# Designing a minibinder for 2-C-methyl-D-erythritol 2,4-cyclodiphosphate synthase

The target was 2-C-methyl-D-erythritol 2,4-cyclodiphosphate synthase from Actinomycetes bacterium.

Target sequence: MNISKLRTGVGVDAHKFGESGPCALAGLQWPETPRLLGHSDGDAAVHALCDAVLSACQLGDVGSFFGVDKPDMVGASGVAMISALRDFVTAKGFVINNVSLQIVGNQPKITLRRDEAQKVLSDALGAPVSVAATTSDEMGFTGRGEGIYVIANALVLAP

Starting binder sequence: SLDVSLPSIAKAMRFFERHMDMHRRERERREAAGMPGKLIRDAADDEALARMFYLGFKELYDEVLALKEALES

A model of the two together, with the target as the first chain:
Amino acid sequence: MNISKLRTGVGVDAHKFGESGPCALAGLQWPETPRLLGHSDGDAAVHALCDAVLSACQLGDVGSFFGVDKPDMVGASGVAMISALRDFVTAKGFVINNVSLQIVGNQPKITLRRDEAQKVLSDALGAPVSVAATTSDEMGFTGRGEGIYVIANALVLAP
Amino acid sequence: SLDVSLPSIAKAMRFFERHMDMHRRERERREAAGMPGKLIRDAADDEALARMFYLGFKELYDEVLALKEALES
């Protein structure tokens, strides 16, 4: 492996919770967590993951890739978004090595379904995805349980 | 190549910088309106959290830049 071809990218996203669930997060449905508010279906972890991969590849961002120019992706699941992204970057000759996700917030309880989320996301990406969670120790809107931040880091190999 | 990582880190810095500024303006608005202290502190906490992430990514950016320059000398 040629180390000079390694590239990293960071993706970040934030969303507040709505009134009721289910929440779509990290490729899963969480029936007891309120849905995240935002455009489309609001899976903040998938958006951050896609941003990280695109950034590592220097291929833009989620908005430019899945924007108005791709109307057939409106309402697409997080898995479908990741699979489309994977096909796009691998067709360009990139190899996706891995992604790590850090979800900052009080809910959902990621540890209860961590392996399930990691398998769903990894299968869609074609590479290992690790999912970790932490709180912000009562600080800010995430600490008040009002929403989450997500940080993703991707490692890819350039052609 | 560290060149591709720097723009990505900078984008994350700008995201949290925008959030920090947004929450600062909201805190100032609540202060000027004489809102209850808890609501002012909530906005201050939102600002502080965004600042913490911003400073973390700025430190990362500076470290990667320094590494890039050292490897190119």

Nothing was measured in the laboratory; every structure and every effect on binding was predicted by a model.

## Around the target's Tyr149

The first step, F16K, seemed to lower predicted affinity. Phe16, in the binder's first helix, had rested against the target's Val12 and Tyr149, whereas lysine only grazed Tyr149. A flexible, charged side chain was probably a poor substitute for a ring on this largely nonpolar surface. The edit was dropped.

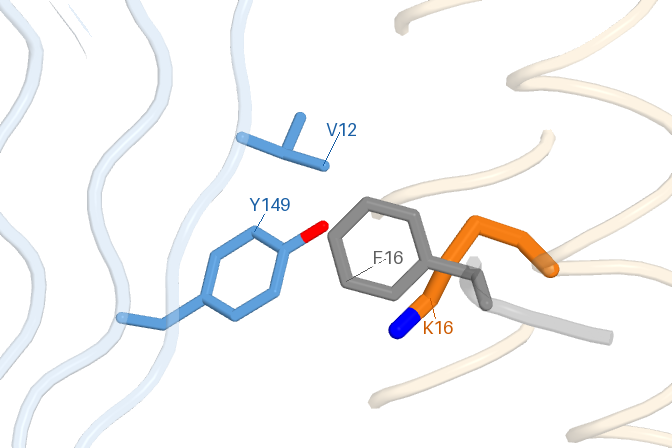
F16K beside the target's Val12 and Tyr149, with the old side chain in gray, the new one in orange and target residues in blue. Only one of the repeated predictions is pictured each time, with dashes for its possible hydrogen bonds; the discussion ignores those that don't recur across predictions.

With H19Q/D45S included, the binder was expected to outbind the parent sequence. His19 in its first helix and Asp45 in its second had made only marginal contact. Gln19 now lay against the target's Tyr149 and hydrogen-bonded to it, while Ser45 hydrogen-bonded to the backbone of the target's Gly140. Either new bond could have accounted for the gain. Both edits entered the parent sequence.

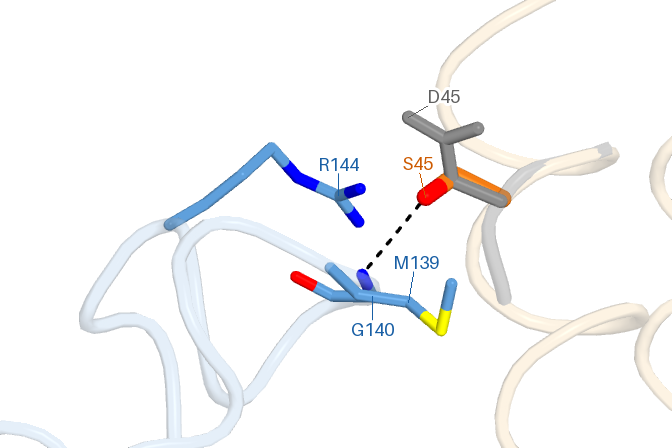
D45S beside the target's Met139, Gly140 and Arg144.

The next edit modeled was A50M, and it appeared to impair binding severely. In the binder's second helix, Ala50 had scarcely reached the target's Tyr149. Methionine made fuller contact, but the binder's Gln19 lost its hydrogen bond to that tyrosine, and its Phe15 lost contact with the target's Asp13 and Ala14. The extra bulk may have crowded a well-fitted region, and alanine was retained.

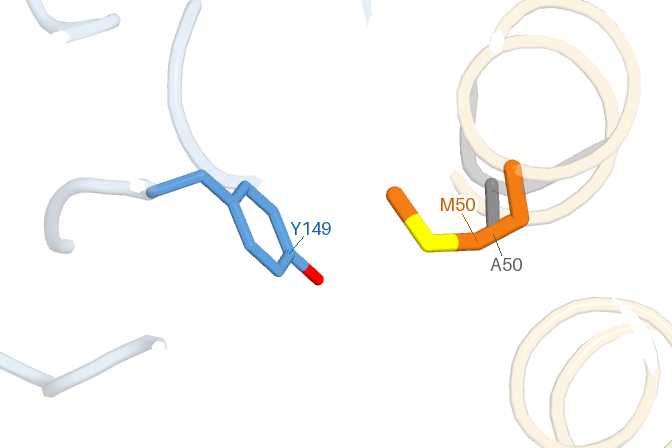
A50M beside the target's Tyr149.

## The target's strands and their margins

The A12I/F57L variant's predicted engagement with the target faded sharply. In the binder's first helix, Ile12 extended alanine's contact with the target's Val10 to Gly11 and Val12. In the second, Leu57 kept no steady contact where phenylalanine had covered the target's Val10 and Ile151. The binder's Phe15 and Gln19 also lost some packing. This step could not apportion the loss between the edits, and neither was kept.

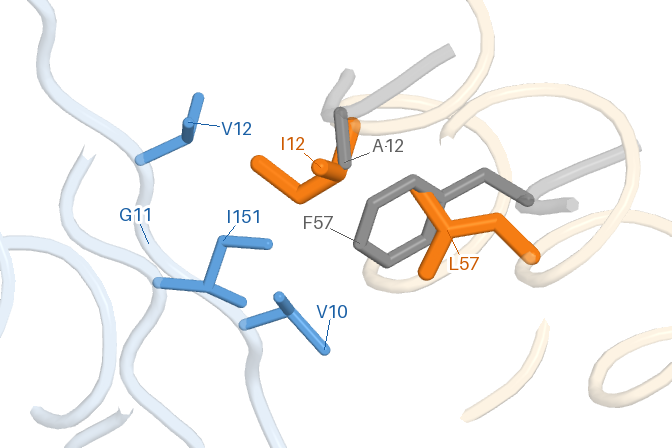
A12I/F57L with the target's Val10, Gly11, Val12 and Ile151.

Bearing V4M, the binder was predicted to bind with about the same strength as the parent sequence. Near the start of its first helix, methionine lay against the target's Arg7 and Gln58, just as valine had. The longer side chain found no new partner, and valine stayed.

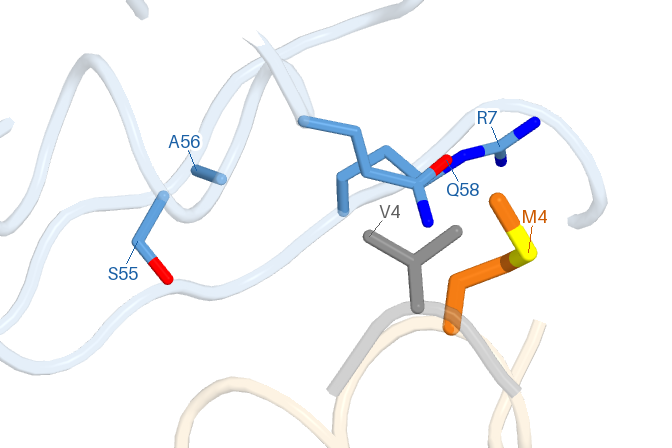
V4M among the target's Arg7, Ser55, Ala56 and Gln58.

H23F seemed to raise predicted affinity. His23, farther along the binder's first helix, had only brushed the target's Phe141 and Tyr149, whereas phenylalanine settled against Phe141. A nonpolar ring presumably suited this aromatic neighbor better than the more polar imidazole. The edit joined the parent sequence.

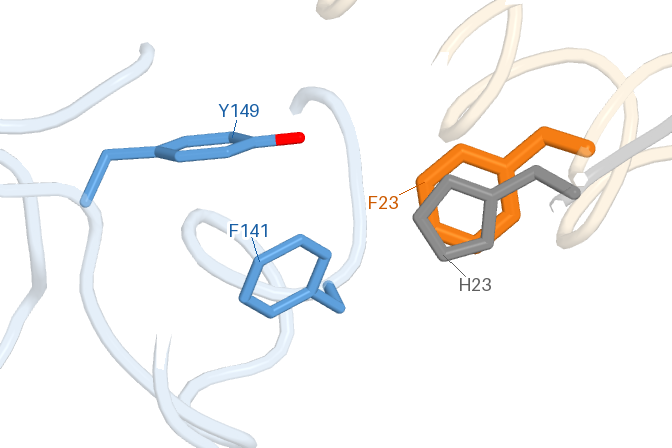
H23F near the target's Phe141 and Tyr149.

With A12I alone, the binder was expected to underperform the updated parent sequence. Isoleucine again reached the target's Val10, Gly11 and Val12, and again the binder's Phe15 lost contact with the target's Asp13, as did its Gln19 some packing with the target's Tyr149. A branched side chain here may have propped the helix away from the target, gaining contact locally at its neighbors' expense. Ala12 remained.

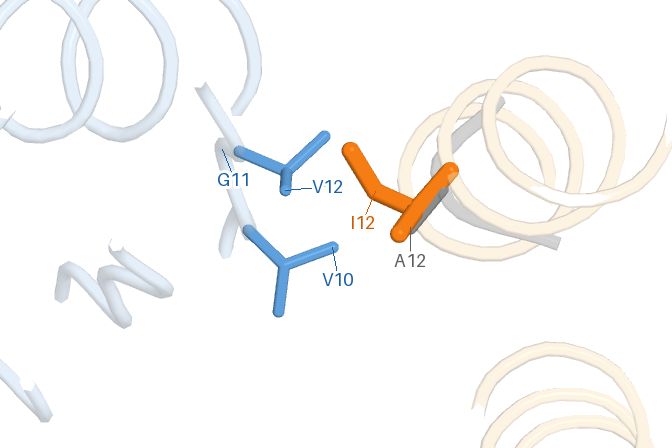
A12I beside the target's Val10, Gly11 and Val12.

Modeled next was F16Y/F57L, which appeared to impair binding. The binder's Tyr16 preserved the ring contacts with the target's Val12 and Tyr149, but Leu57 lost the target's Ile151 and only skimmed Val10. The binder's Phe15 also slipped off the target's Ala14 and Tyr149. Lost packing at position 57 was a plausible cause, although the added hydroxyl could not be excluded. Both edits were discarded.

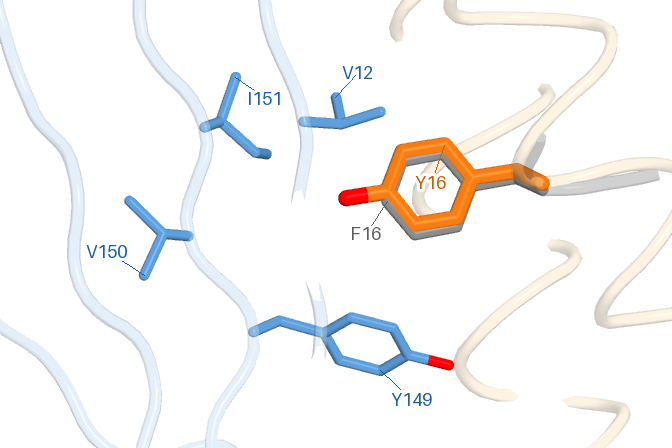
F16Y with the target's Val12, Tyr149, Val150 and Ile151.

## The target's surface from Met139 to Tyr149

For Q19V/S45L, computed engagement with the target fell steeply. Neither new side chain could form a hydrogen bond, so the binder lost its bonds to the target's Tyr149 and Gly140 backbone. Val19 and Leu45 made only glancing contacts in return. The result suggested that at least one of these positions needed a polar group, and the pair was not adopted.

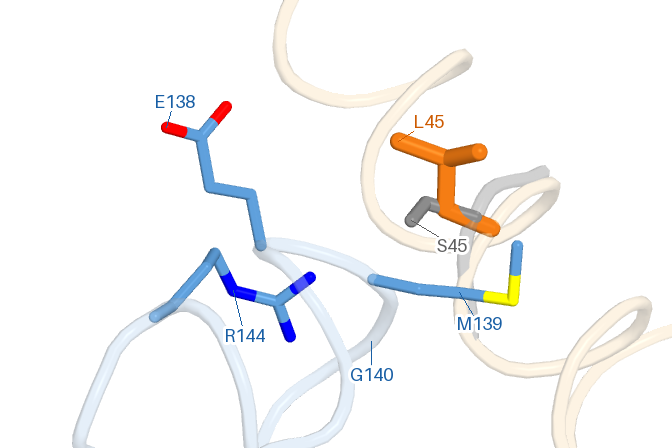
S45L near the target's Glu138, Met139, Gly140 and Arg144.

Carrying D46F, the binder was predicted to bind much less strongly. Asp46, in its second helix, had nestled against the target's Gly140 and Phe141, hydrogen-bonded to the Phe141 backbone and formed a salt bridge with Arg144. The variant could not be placed with confidence, so its contacts were unknown. Phenylalanine can supply neither polar interaction, which probably explained the loss. Aspartate was kept.

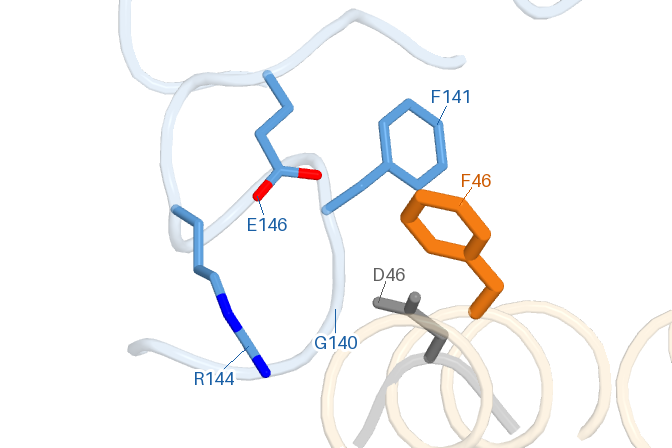
D46F with the target's Gly140, Phe141, Arg144 and Glu146.

## The binder's amino-terminal end and second helix

S8V seemed to leave predicted affinity lower. Ser8, in the binder's first helix, had hydrogen-bonded to the target's Ser55 and to the backbone of Val10. Valine lay along the target's Thr8, Gly9 and Val10 without either bond, and the binder's Phe57 lost contact with that Val10. Nonpolar contact apparently did not compensate for a well-placed hydroxyl, so serine stayed.

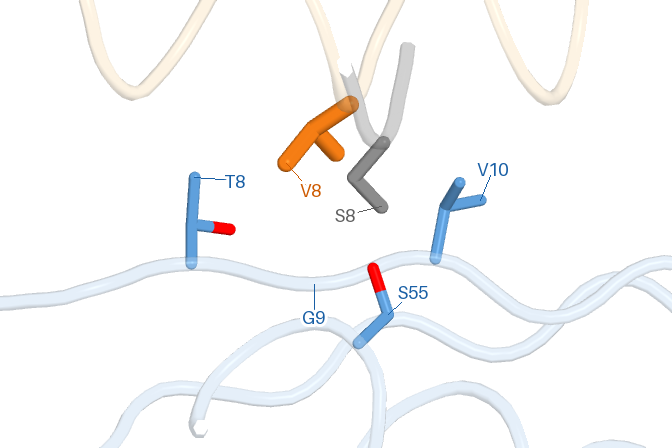
S8V among the target's Thr8, Gly9, Val10 and Ser55.

Once P7A/L55D was included, the binder was expected to outbind the parent sequence. Neither binder position held a steady contact before or after, and the only addition was between the binder's Val4 and the target's Ala56. The contacts therefore explained little. Replacing proline may have regularized the first helix, and aspartate may have suited an exposed site on the second, but neither idea was tested separately. Both edits were carried forward.

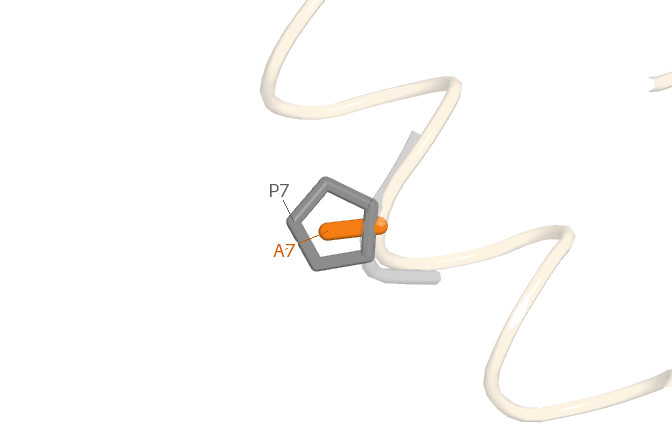
P7A, with no target residue close enough to be drawn.

The model then treated V4T/L49V, which appeared to weaken binding. The binder's Thr4 kept valine's contacts and added a hydrogen bond to the target's Gln58. In the second helix, Val49 still touched the target's Met139 and Tyr149 but lacked leucine's reach to Ser136 and Gly140. The shorter side chain may have cost more than the new bond supplied. The parent sequence was unchanged.

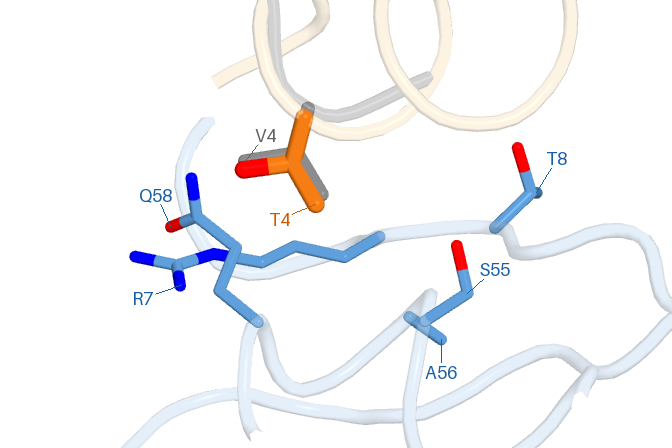
V4T among the target's Arg7, Thr8, Ser55, Ala56 and Gln58.

The D42L/L49K variant's modeled engagement dropped greatly. In the binder's second helix, Leu42 still touched the target's Arg144 but lost aspartate's salt bridge and the backbone hydrogen bond. Lys49 gained a salt bridge with the target's Asp137, yet of leucine's partners it kept only Met139. The binder's Lys11 also lost its salt bridge with the target's Asp61. The new charge pair evidently did not offset these losses, and both edits were dropped.

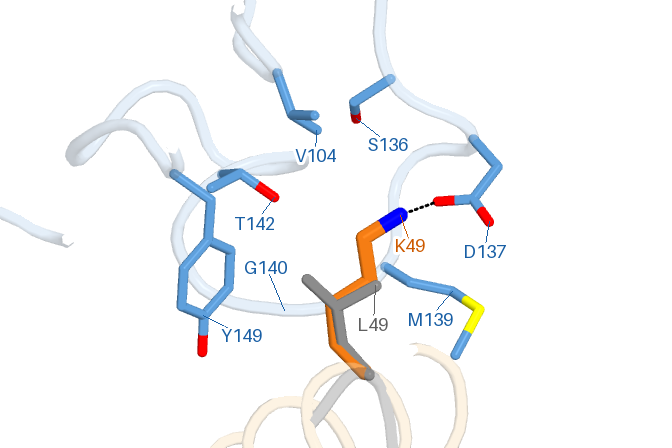
L49K with nearby target residues including Ser136, Asp137, Met139 and Tyr149.

With the V4W/S8W substitutions, the binder was computed to bind far more weakly. Its Trp4 hydrogen-bonded to the backbone of the target's Ala56, and its Trp8 to the target's Thr8, but serine's bonds to the target's Val10 and Ser55 disappeared. The binder's Ser5 lost its bond to the target's Thr8, and its Lys11 switched from the target's Asp61 to Asp51. The bulky rings had probably shifted this end of the helix, and neither was retained.

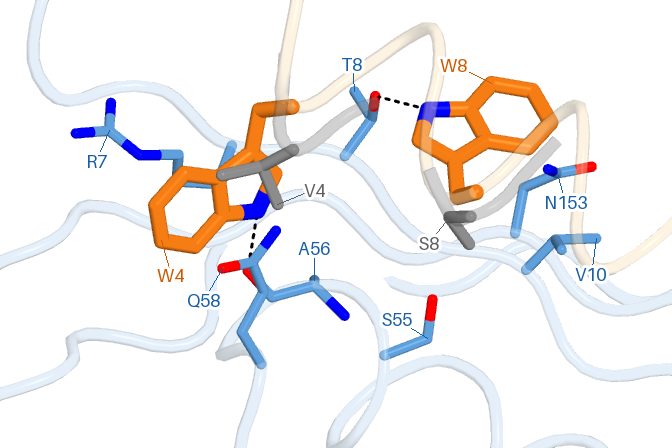
V4W/S8W with nearby target residues including Arg7, Thr8, Val10, Ala56 and Gln58.

## Facing the target's Phe141 and Ile151

F23P/F53W seemed to reduce predicted affinity greatly. The binder's Pro23 gave up the contact with the target's Phe141 and may also have distorted the first helix. In the second, Trp53 kept phenylalanine's contacts with the target's Tyr149 and Ile151 and added Val104, but the binder's Phe57 lost Ile151, perhaps through crowding. Either edit could have been responsible, and both were set aside.

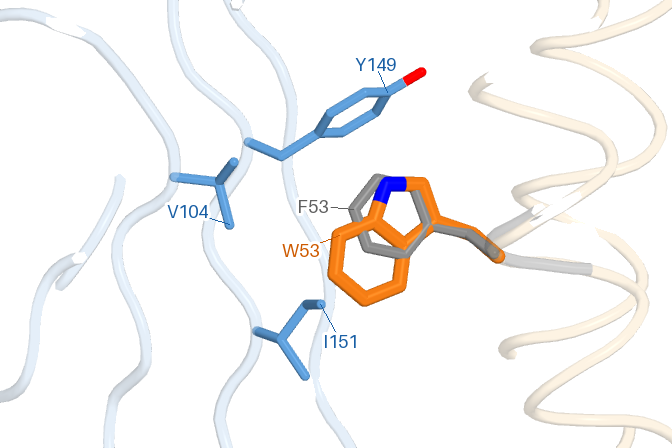
F53W beside the target's Val104, Tyr149 and Ile151.

With F57V in place, the binder was expected to underperform the parent sequence. Valine made no steady contact where the binder's phenylalanine had spanned the target's Val10 and Ile151. This isolated edit agreed with both variants containing F57L: smaller aliphatic side chains seemed unable to cover the patch. Phe57 was retained.

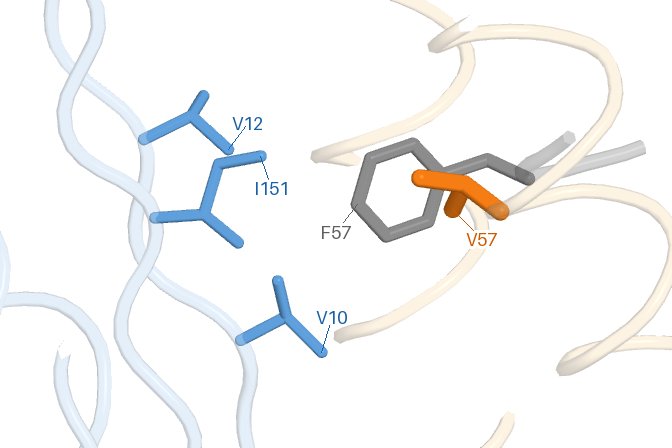
F57V near the target's Val10, Val12 and Ile151.

## What the predictions favored

The best design combined P7A/H19Q/H23F/D45S/L55D. It had a confidently modeled interface and was predicted to bind far better than the starting binder.

Final binder sequence: SLDVSLASIAKAMRFFERQMDMFRRERERREAAGMPGKLIRDAASDEALARMFYDGFKELYDEVLALKEALES

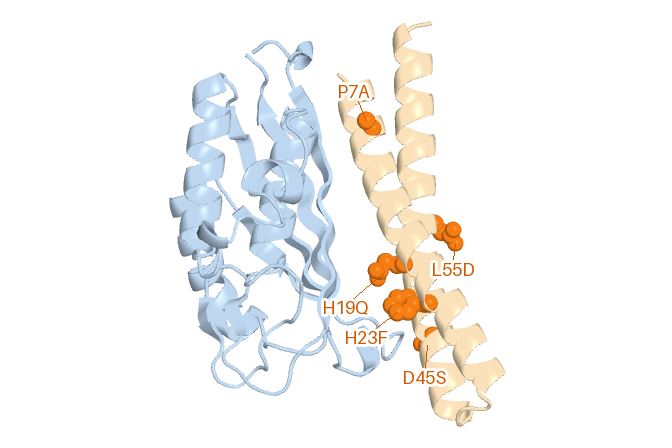
The final complex, with the target in pale blue, the binder in pale orange and side chains that differ from the start as orange spheres.

The predictions favored nonpolar cover for the target's Val10, Val12, Tyr149 and Ile151, supplied by the binder's Phe15, Phe16, Phe53 and Phe57. They also favored Phe23 against the target's Phe141 and a leucine at binder position 49 to reach the loop around the target's Met139. Of these, positions 16, 23 and 57 were supported by single edits.

Around this core, the modeled interface relied on well-placed polar groups. The binder's Ser8 bonded to the target's Val10 backbone and Ser55, its Gln19 to the target's Tyr149, and its Ser45 to the target's Gly140 backbone. Acidic side chains at binder positions 42 and 46 paired with the target's Arg144. Position 4 tolerated valine or methionine, while Ala7 and Asp55 were favored as a pair without steady target contact.

The predictions argued against enlarging the binder's Ala12 or Ala50, shrinking Phe57, placing lysine at position 16, or trading the polar anchors for nonpolar side chains. A new contact was generally a poor bargain when it displaced those already in place.